User: The target is elongation factor P hydroxylase from Gammaproteobacteria.

Target sequence: MNARFLEKTFHDVFFSAYNTVLKGGFEEPFYLAQDPQGISQIQYRYDYPSSALHEVSHWCVAGPQRRQQDDFGYWYAEDGRSLEQQKEFEKFEVQPQAYECLLHWSCGMRFDVSVDNLALPDYDASPFRNAVLQRALELIENGIPERVLAYATALYVNHYQAPAASLLSHLRECHENYCR

Starting minibinder sequence: MSLTEELKEELISLLKEFRKWVDDPKKIRYFKFFKKEVETSEDDSELKDYAYDAIGFLEAILSIIKKRREEEEQ

Structure prediction before any mutation:
């Protein structure tokens, strides 16, 4: 997967309505609410497609007021989280990583959850992964939020050259295959 | 009162309770803006998505409350 494809698709879907760009080349991810030209930037790490989709997913959780704030996310410790802090982090991450799961599958990327904690090398992520996959299924069956759906649809149509109407059946197949 | 208005009122009440348990200025600002998003929403689907987001925060806030009670008992 090419990160430039993700950027171009993001801009085609969202730039006109949200005045927001997806931009790589950064050492660390960051949401910049307003650059000097008045444009919002979703900044992702280097040229990594998974970093781009991870940041877009968090952007999709945030409503209009939270999107007015730089780095609008996170009240948990960076890395080195204790076991208890890790469980707390995971509660906040279920929704955005469920969005990320759908976006990965919409453009042919493999998905697994992001734990991001080197302090816990033997950590069992299975309960978190199961919660994320359960939430992803609920979204597929009950309704995908507008921005996630718009981006997933554009990624799917552009990547698979397929009709938009087949997106949901494609996502159901991905979910079934993952959970086998 | 409509189900949409009932859901909105419950979410606003929940987010007000969350704010009481956080003392970090960045987290206080986060909940302030999140509450504003709920207040200004007129879409059932959007409010449902905010409810899912709030459930994650409920779990985290309960953990903070438990830690503070344990510290007070020591």
């Amino acid at each position: 997967m090419n990160a430039r494809f993700l950027e171009k698709t993001f801009h085609d879907v969202f730039f006109s309505a949200y005045n927001t760009v997806l931009k790589g080349g950064f050492e660390e991810p960051f949401y910049l609410a307003q650059d000097p030209q008045g444009i919002s930037q979703i900044q992702y790490r280097y040229d990594y497609p998974s970093s781009a989709l991870h940041e877009v997913s968090h952007w999709c959780v945030a409503g209009p007021q939270r999107r007015q704030q730089d780095d609008f996310g996170y009240w948990y410790a960076e890395d080195g989280r204790s076991l208890e802090q890790q469980k707390e982090f995971e509660k906040f991450e279920v929704q955005p990583q469920a969005y990320e799961c759908l976006l990965h599958w919409s453009c042919g990327m493999r998905f697994d959850v992001s734990v991001d904690n080197l302090a816990l090398p033997d950590y069992d992520a299975s309960p978190f992964r199961n919660a994320v996959l359960q939430r992803a299924l609920e979204l597929i069956e009950n309704g995908i939020p507008e921005r996630v759906l718009a981006y997933a649809t554009a990624l799917y149509v552009n990547h698979y050259q397929a009709p938009a109407a087949s997106l949901l059946s494609h996502l159901r197949e991905c979910h079934e295959n993952y959970c086998r | 009162m409509s189900l949409t208005e009932e859901l909105k009122e419950e979410l606003i009440s929940l987010l007000k309770e969350f704010r009481k348990w956080v003392d970090d200025p960045k987290k206080i600002r986060y909940f302030k803006f999140f509450k504003k998003e709920v207040e200004t929403s007129e879409d059932d689907s959007e409010l449902k998505d905010y409810a899912y987001d709030a459930i994650g925060f409920l779990e985290a806030i309960l953990s903070i409350i438990k830690k503070r009670r344990e510290e007070e008992e020591q």

Advisor: The structures and binding effects that follow may be plausible, but all are computed rather than measured.

User: Round 1 makes Lys36Arg + Glu59Arg, in the binder's second and third helices. What do the original residues touch, and what happens?

Advisor: The starting design has no reliable position on the target, so neither has known partners. Predicted affinity falls. The pair adds positive charge, but the mutant is not reliably placed either, so contacts cannot explain the loss. The starting sequence remains the working design.

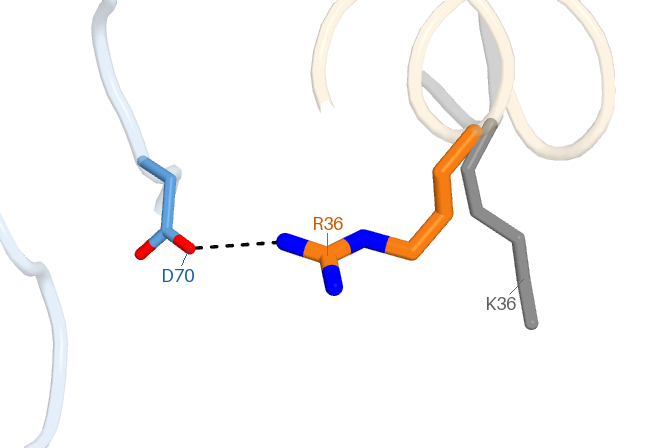
Lys36Arg near target Asp70, with the old binder laid onto the new pose; the old side chain is gray, the new one orange and target residues blue. In every panel, a dashed line is a polar contact in that particular model; some don't hold up in repeat predictions, and the text doesn't count them.

User: Round 2 is Lys27Phe + Lys67Asn, in the same two helices. Neither lysine has a known contact. How does it go?

Advisor: With both changed, predicted affinity falls. An aromatic ring and a short amide replace two positive charges, and the binder still finds no clear site. Neither mutation is kept.

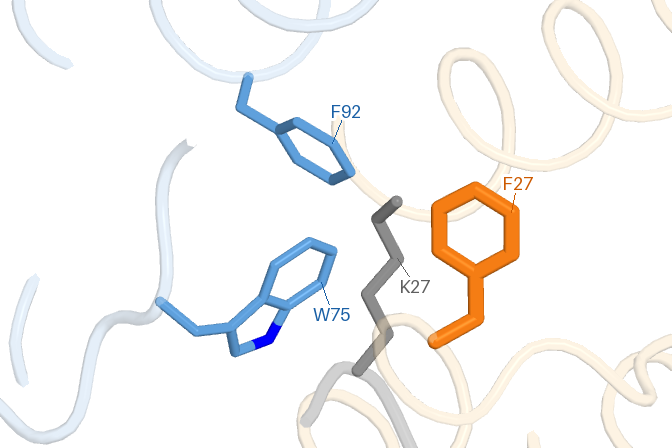
Lys27Phe with target Trp75 and Phe92, the old binder overlaid on the new pose.

User: What about Lys27Ala alone, in round 3?

Advisor: Predicted affinity falls here too. Alanine suits helices, so the lysine's reach or charge may be what is missed, though no dependable contacts confirm that.

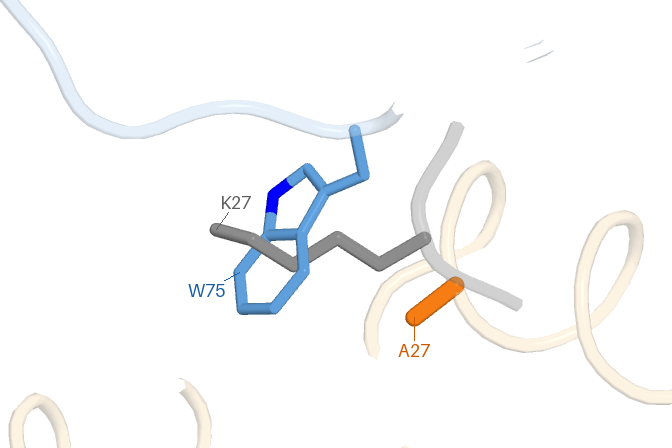
Lys27Ala beside target Trp75.

User: Round 4 tries Asp49Asn + Tyr52Phe, close together in the third helix, with no established partners. What is the result?

Advisor: The pair lowers predicted affinity and is dropped. It removes a negative charge and a hydroxyl while roughly preserving shape. The pose stays uncertain, and the two effects cannot be separated.

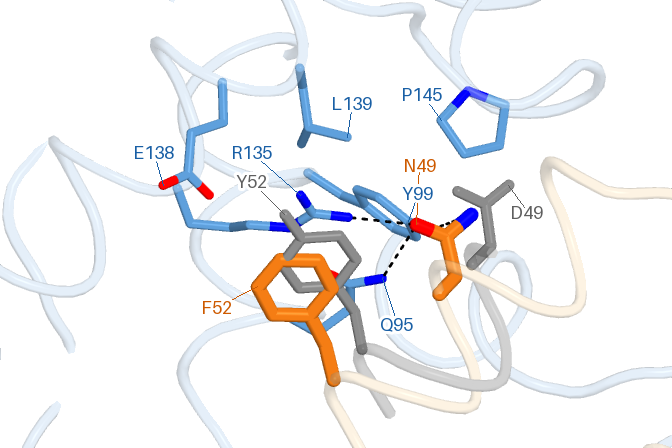
Asp49Asn + Tyr52Phe with target Gln95, Tyr99, Arg135, Glu138, Leu139 and Pro145.

User: Round 5 changes another acid in that helix, Asp53Ile. What does that do?

Advisor: The aspartate's partners are unknown, and predicted affinity falls without it. A branched hydrophobic side chain cannot form its salt bridges or hydrogen bonds, which might matter, but no trustworthy interface emerges to check.

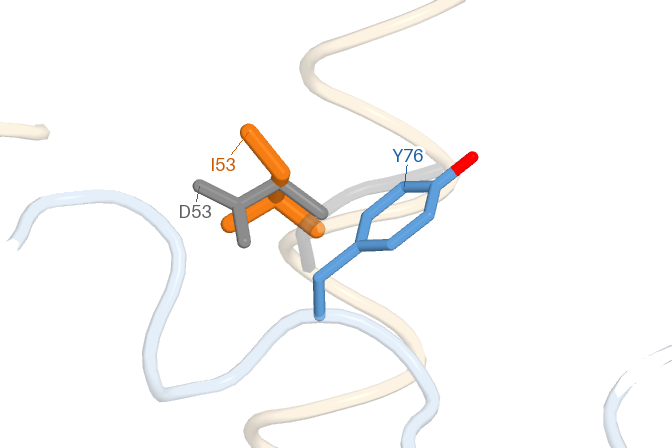
Asp53Ile near target Tyr76, with the old binder superimposed on the new pose.

User: And Asp49Tyr, in round 6?

Advisor: Again predicted affinity falls. The binding site remains unresolved, but both this mutant and the one carrying asparagine here lack the negative charge, a tentative hint that it is useful.

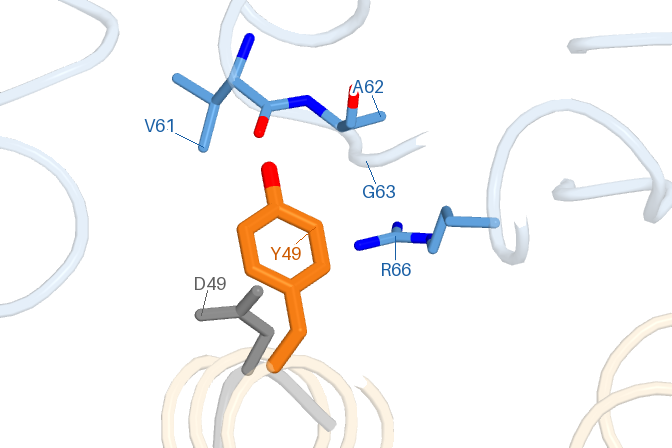
Asp49Tyr with target Val61, Ala62, Gly63 and Arg66, the old binder laid onto the new pose.

User: Round 7 revisits these positions with Asp49Ser + Tyr52Gln. How do the polar replacements fare?

Advisor: They bring a fall in predicted affinity, with no convincing placement before or after. Losing the acid, the aromatic ring or both could be responsible. The working design is unchanged.

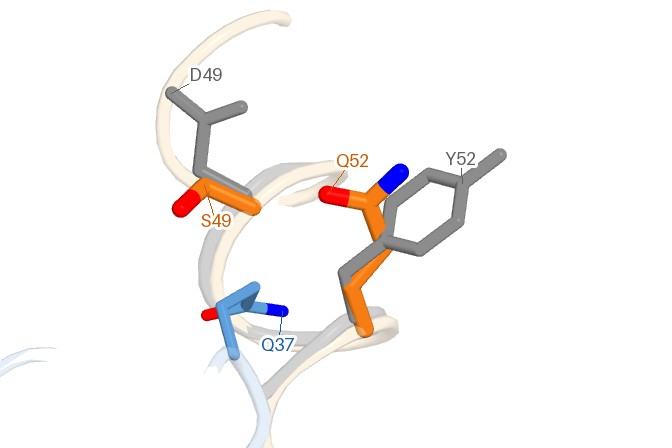
Asp49Ser + Tyr52Gln and target Gln37, with the old binder overlaid on the new pose.

User: Round 8 is Lys26Tyr + Lys36His, both in the second helix and without known contacts. Which way does it go?

Advisor: Predicted affinity falls, so both lysines stay. Flexible, charged side chains give way to rigid rings, but the docking is too uncertain to supply a reason.

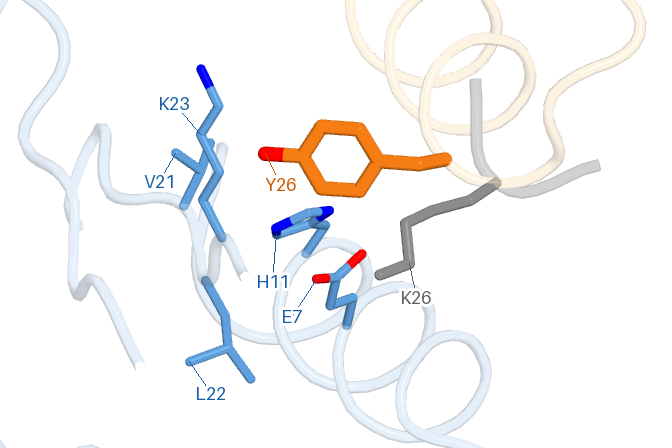
Lys26Tyr near target Glu7, His11, Val21, Leu22 and Lys23, the old binder superimposed on the new pose.

User: Round 9 pairs Glu37Thr + Phe57Met, in the second and third helices. What follows?

Advisor: Neither original residue has assignable partners, and the mutant's predicted affinity falls. It gives up an acid and an aromatic ring, and threonine is less favorable in a helix. No dependable pose shows which matters.

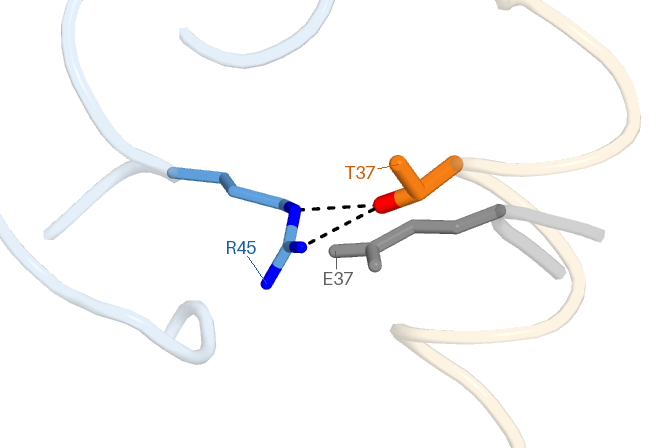
Glu37Thr near target Arg45, with the old binder laid onto the new pose.

User: Round 10 makes Tyr30Phe in the second helix, where contacts are also undefined. What happens?

Advisor: This mutation lowers predicted affinity and is discarded. Only the hydroxyl is removed, so a hydrogen bond may be at stake, though the unsettled pose identifies no partner.

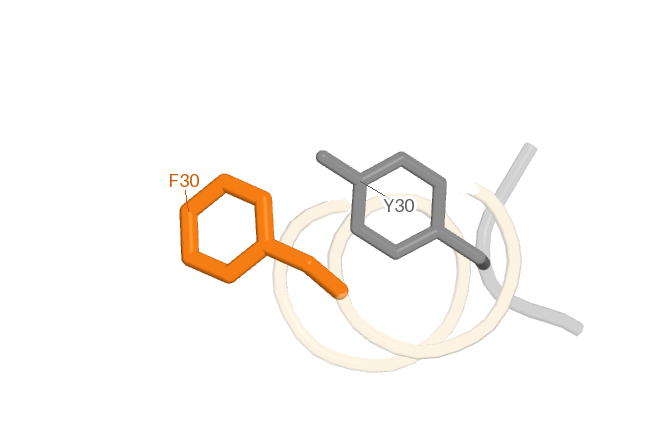
Tyr30Phe, with the old binder overlaid on the new pose and no target residue close enough to draw.

User: Round 11 is Phe57Ser by itself. What is the effect?

Advisor: Predicted affinity falls. Contacts are unknown for either residue, but serine offers almost none of phenylalanine's hydrophobic surface, which could serve the binder's own fold or its interface.

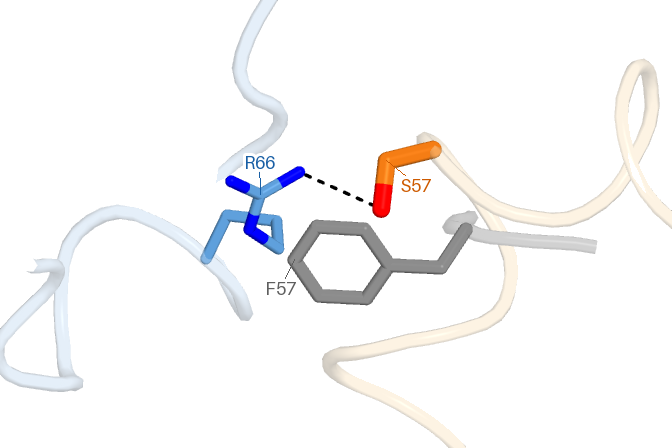
Phe57Ser near target Arg66, the old binder superimposed on the new pose.

User: Round 12 brings Phe34Tyr + Ile64Asn, in the second and third helices, again with no known partners. How does it fare?

Advisor: Making both positions more polar lowers predicted affinity. The binder still lacks a clear site, so the cause is open and the working design remains the starting sequence.

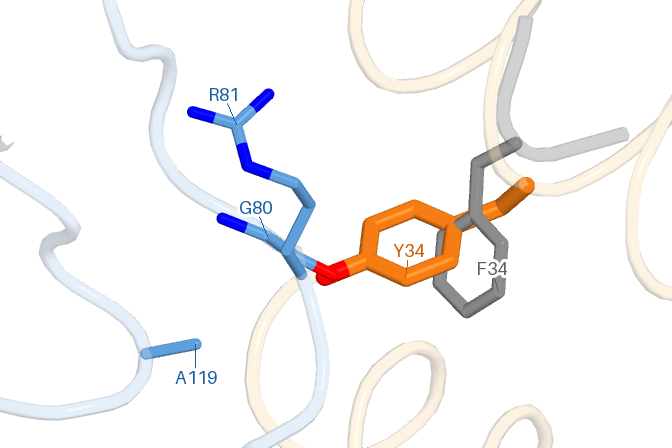
Phe34Tyr near target Gly80, Arg81 and Ala119, with the old binder laid onto the new pose.

User: Round 13 makes Phe33Leu + Glu37Asp, a turn apart in the second helix, also with no known partners. What is the outcome?

Advisor: Predicted affinity rises, and the binder now takes a well-defined position. Its Leu33 packs against target Gln65 and Gln69. Its Asp37 nestles against target Gly63 and Gln65, hydrogen bonds to their backbone and forms a salt bridge with target Arg66.

The shorter acid probably holds its carboxylate at a good distance from this spot, where a target loop leads into a helix, and leucine may fit alongside more easily than a ring. Neither can be credited alone, and both enter the working design.

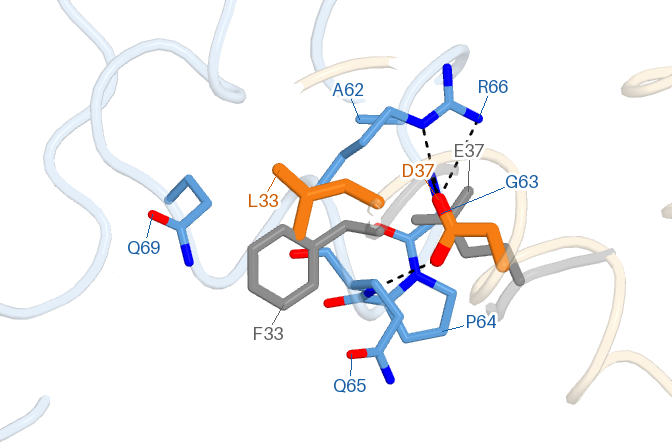
Phe33Leu + Glu37Asp with target Ala62, Gly63, Pro64, Gln65, Arg66 and Gln69.

User: Round 14 is Lys67Arg, toward the end of the third helix. The lysine lies against target Glu84 and forms a salt bridge with it. What changes?

Advisor: Predicted affinity rises again, and Arg67 is carried forward. Its salt bridge goes to target Glu88. Elsewhere, binder Glu59 gains a salt bridge with target Lys91, while binder Lys27 loses one with target Glu88 and binder Asp53 loses a hydrogen bond to target Gln95.

Arginine's broad charged tip may suit this acidic stretch of target helix better, although the shifts elsewhere could contribute. A preference for positive charge would also fit the earlier loss with the pair containing Lys67Asn.

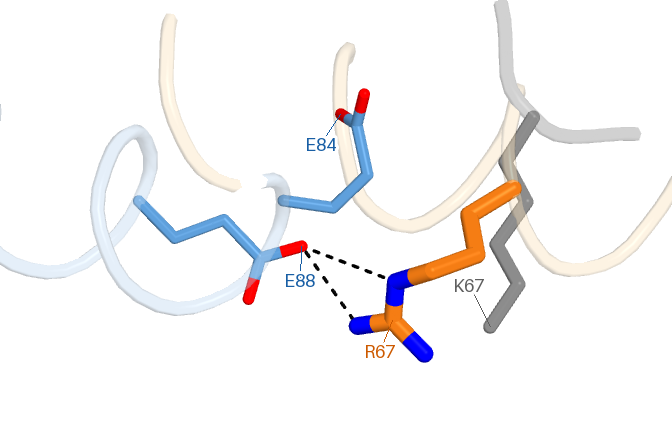
Lys67Arg with target Glu84 and Glu88.

User: Round 15 tries Asp53Asn + Phe57Tyr. Binder Asp53 has a salt bridge with target Arg66, and binder Phe57 rests against target Trp75 and Phe92. How does it go?

Advisor: Predicted affinity falls, and the working design keeps both original residues. The new Asn53 touches target Gln95 but has no salt bridge, while Tyr57 keeps target Phe92 and loses Trp75. Binder Phe34 and Asp37 also lose their interactions with target Arg66.

The pair seems to loosen the hold on both the arginine and the aromatic patch. That agrees with the losses from Asp53Ile and Phe57Ser, though the blame here cannot be divided.

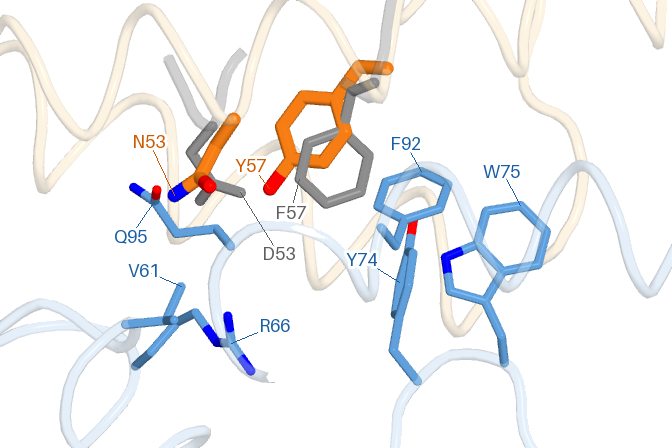
Asp53Asn + Phe57Tyr with target Val61, Arg66, Tyr74, Trp75, Phe92 and Gln95.

User: Round 16 is Ile64Lys, in the third helix, where the isoleucine only grazes target Glu88. What does it do?

Advisor: Predicted affinity stays about level, and the mutation is not kept. The lysine likewise only brushes target Glu88. This position seems too peripheral for an opposite charge to earn a salt bridge.

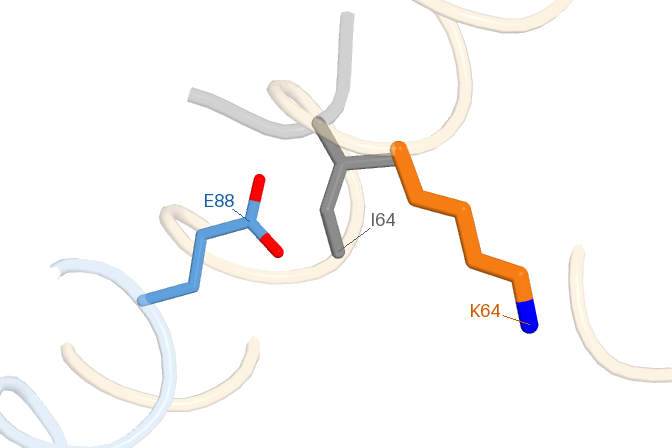
Ile64Lys beside target Glu88.

User: Round 17 makes Tyr52Phe. The tyrosine leans on target Arg135. What is the result?

Advisor: This time predicted affinity rises, so Phe52 joins the working design. The ring keeps target Arg135 and also packs against target Val94 and Gln95. Next door, binder Asp53 gives up its salt bridge with target Arg66 to contact and hydrogen bond with Gln95.

Without the hydroxyl, the ring probably settles more closely against these side chains. The same mutation was part of a loss in round 4, but there it came with Asp49Asn, in a binder with no settled position.

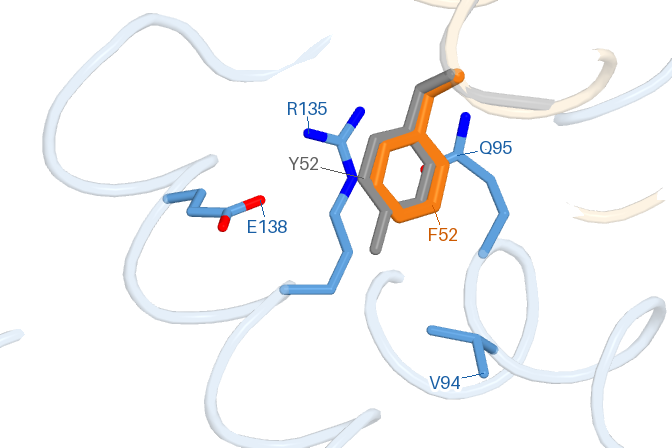
Tyr52Phe with target Val94, Gln95, Arg135 and Glu138.

User: Round 18 is Ala60Lys + Ser63Asn, in the third helix. Binder Ala60 sits against target Lys91 and Phe92, and binder Ser63 against target Glu88. What happens?

Advisor: Together they raise predicted affinity, and both are kept. Binder Lys60 trades the alanine's contacts for packing and a salt bridge with target Glu88. Binder Asn63 contacts and hydrogen bonds to target Glu84 and Glu88.

Elsewhere, binder Asp53 returns from its hydrogen bond with target Gln95 to the salt bridge with Arg66. Binder Asp49 loses touch with target Pro145, and binder Asp43 is no longer close to the like-charged target Glu146. Longer side chains that donate hydrogen bonds probably complement the acidic patch, and relieved repulsion may help, but neither mutation's share is isolated.

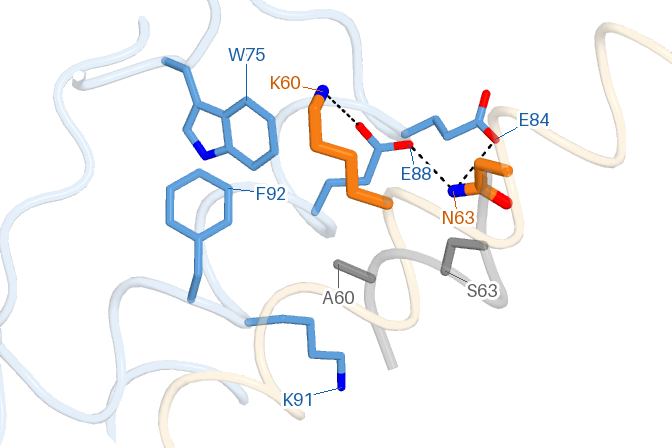
Ala60Lys + Ser63Asn with target Trp75, Glu84, Glu88, Lys91 and Phe92.

User: Which design is best overall?

Advisor: The working design from round 18, carrying Phe33Leu + Glu37Asp + Tyr52Phe + Ala60Lys + Ser63Asn + Lys67Arg. Its predicted affinity is far above the start's, and its interface is modelled with confidence.

Final sequence: MSLTEELKEELISLLKEFRKWVDDPKKIRYFKLFKKDVETSEDDSELKDYAFDAIGFLEKILNIIKRRREEEEQ

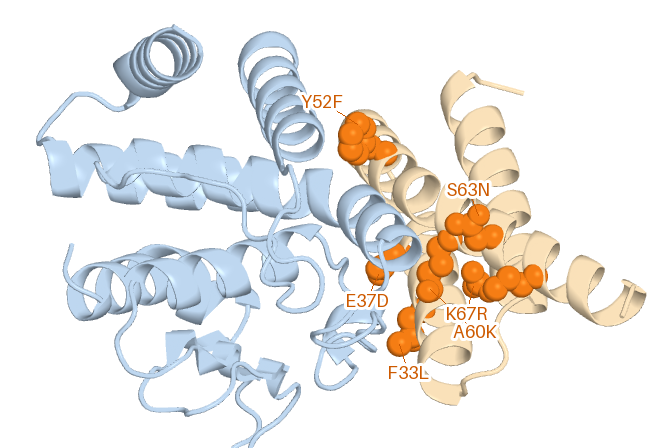
The whole final complex, with the target pale blue, the binder pale orange and side chains that differ from the start as orange spheres.

User: So what does this target want from a binder?

Advisor: The predictions favor two helices that match a mixed surface patch by patch. Around target Arg66, they favor short acids at binder positions 37 and 53, with Asp37 also hydrogen bonding to the backbone of target Gly63 and Gln65. Binder Leu33, Phe34 and Tyr30 pack around the same arginine. The tyrosine also hydrogen bonds to it, which may explain the cost of removing its hydroxyl.

Target Trp75 and Phe92 suit hydrophobic bulk, supplied by binder Phe57, with binder Phe31 and Lys27 also against the tryptophan. Target Val94, Gln95 and Arg135 favor phenylalanine at binder position 52, near an Asp49 that forms a salt bridge with Arg135. The acidic target Glu84 and Glu88 favor positive charges and hydrogen bond donors, here binder Lys60, Asn63 and Arg67.

The predictions argue against removing the acid at binder position 49 or 53, shrinking binder Lys27 or Phe57, or taking the hydroxyl from binder Tyr30, though most of that evidence comes from designs with uncertain placement. Positive charge appears to pay where it reaches a target acid, as at binder positions 60 and 67, and brings no clear predicted gain at the fringe, as at 64.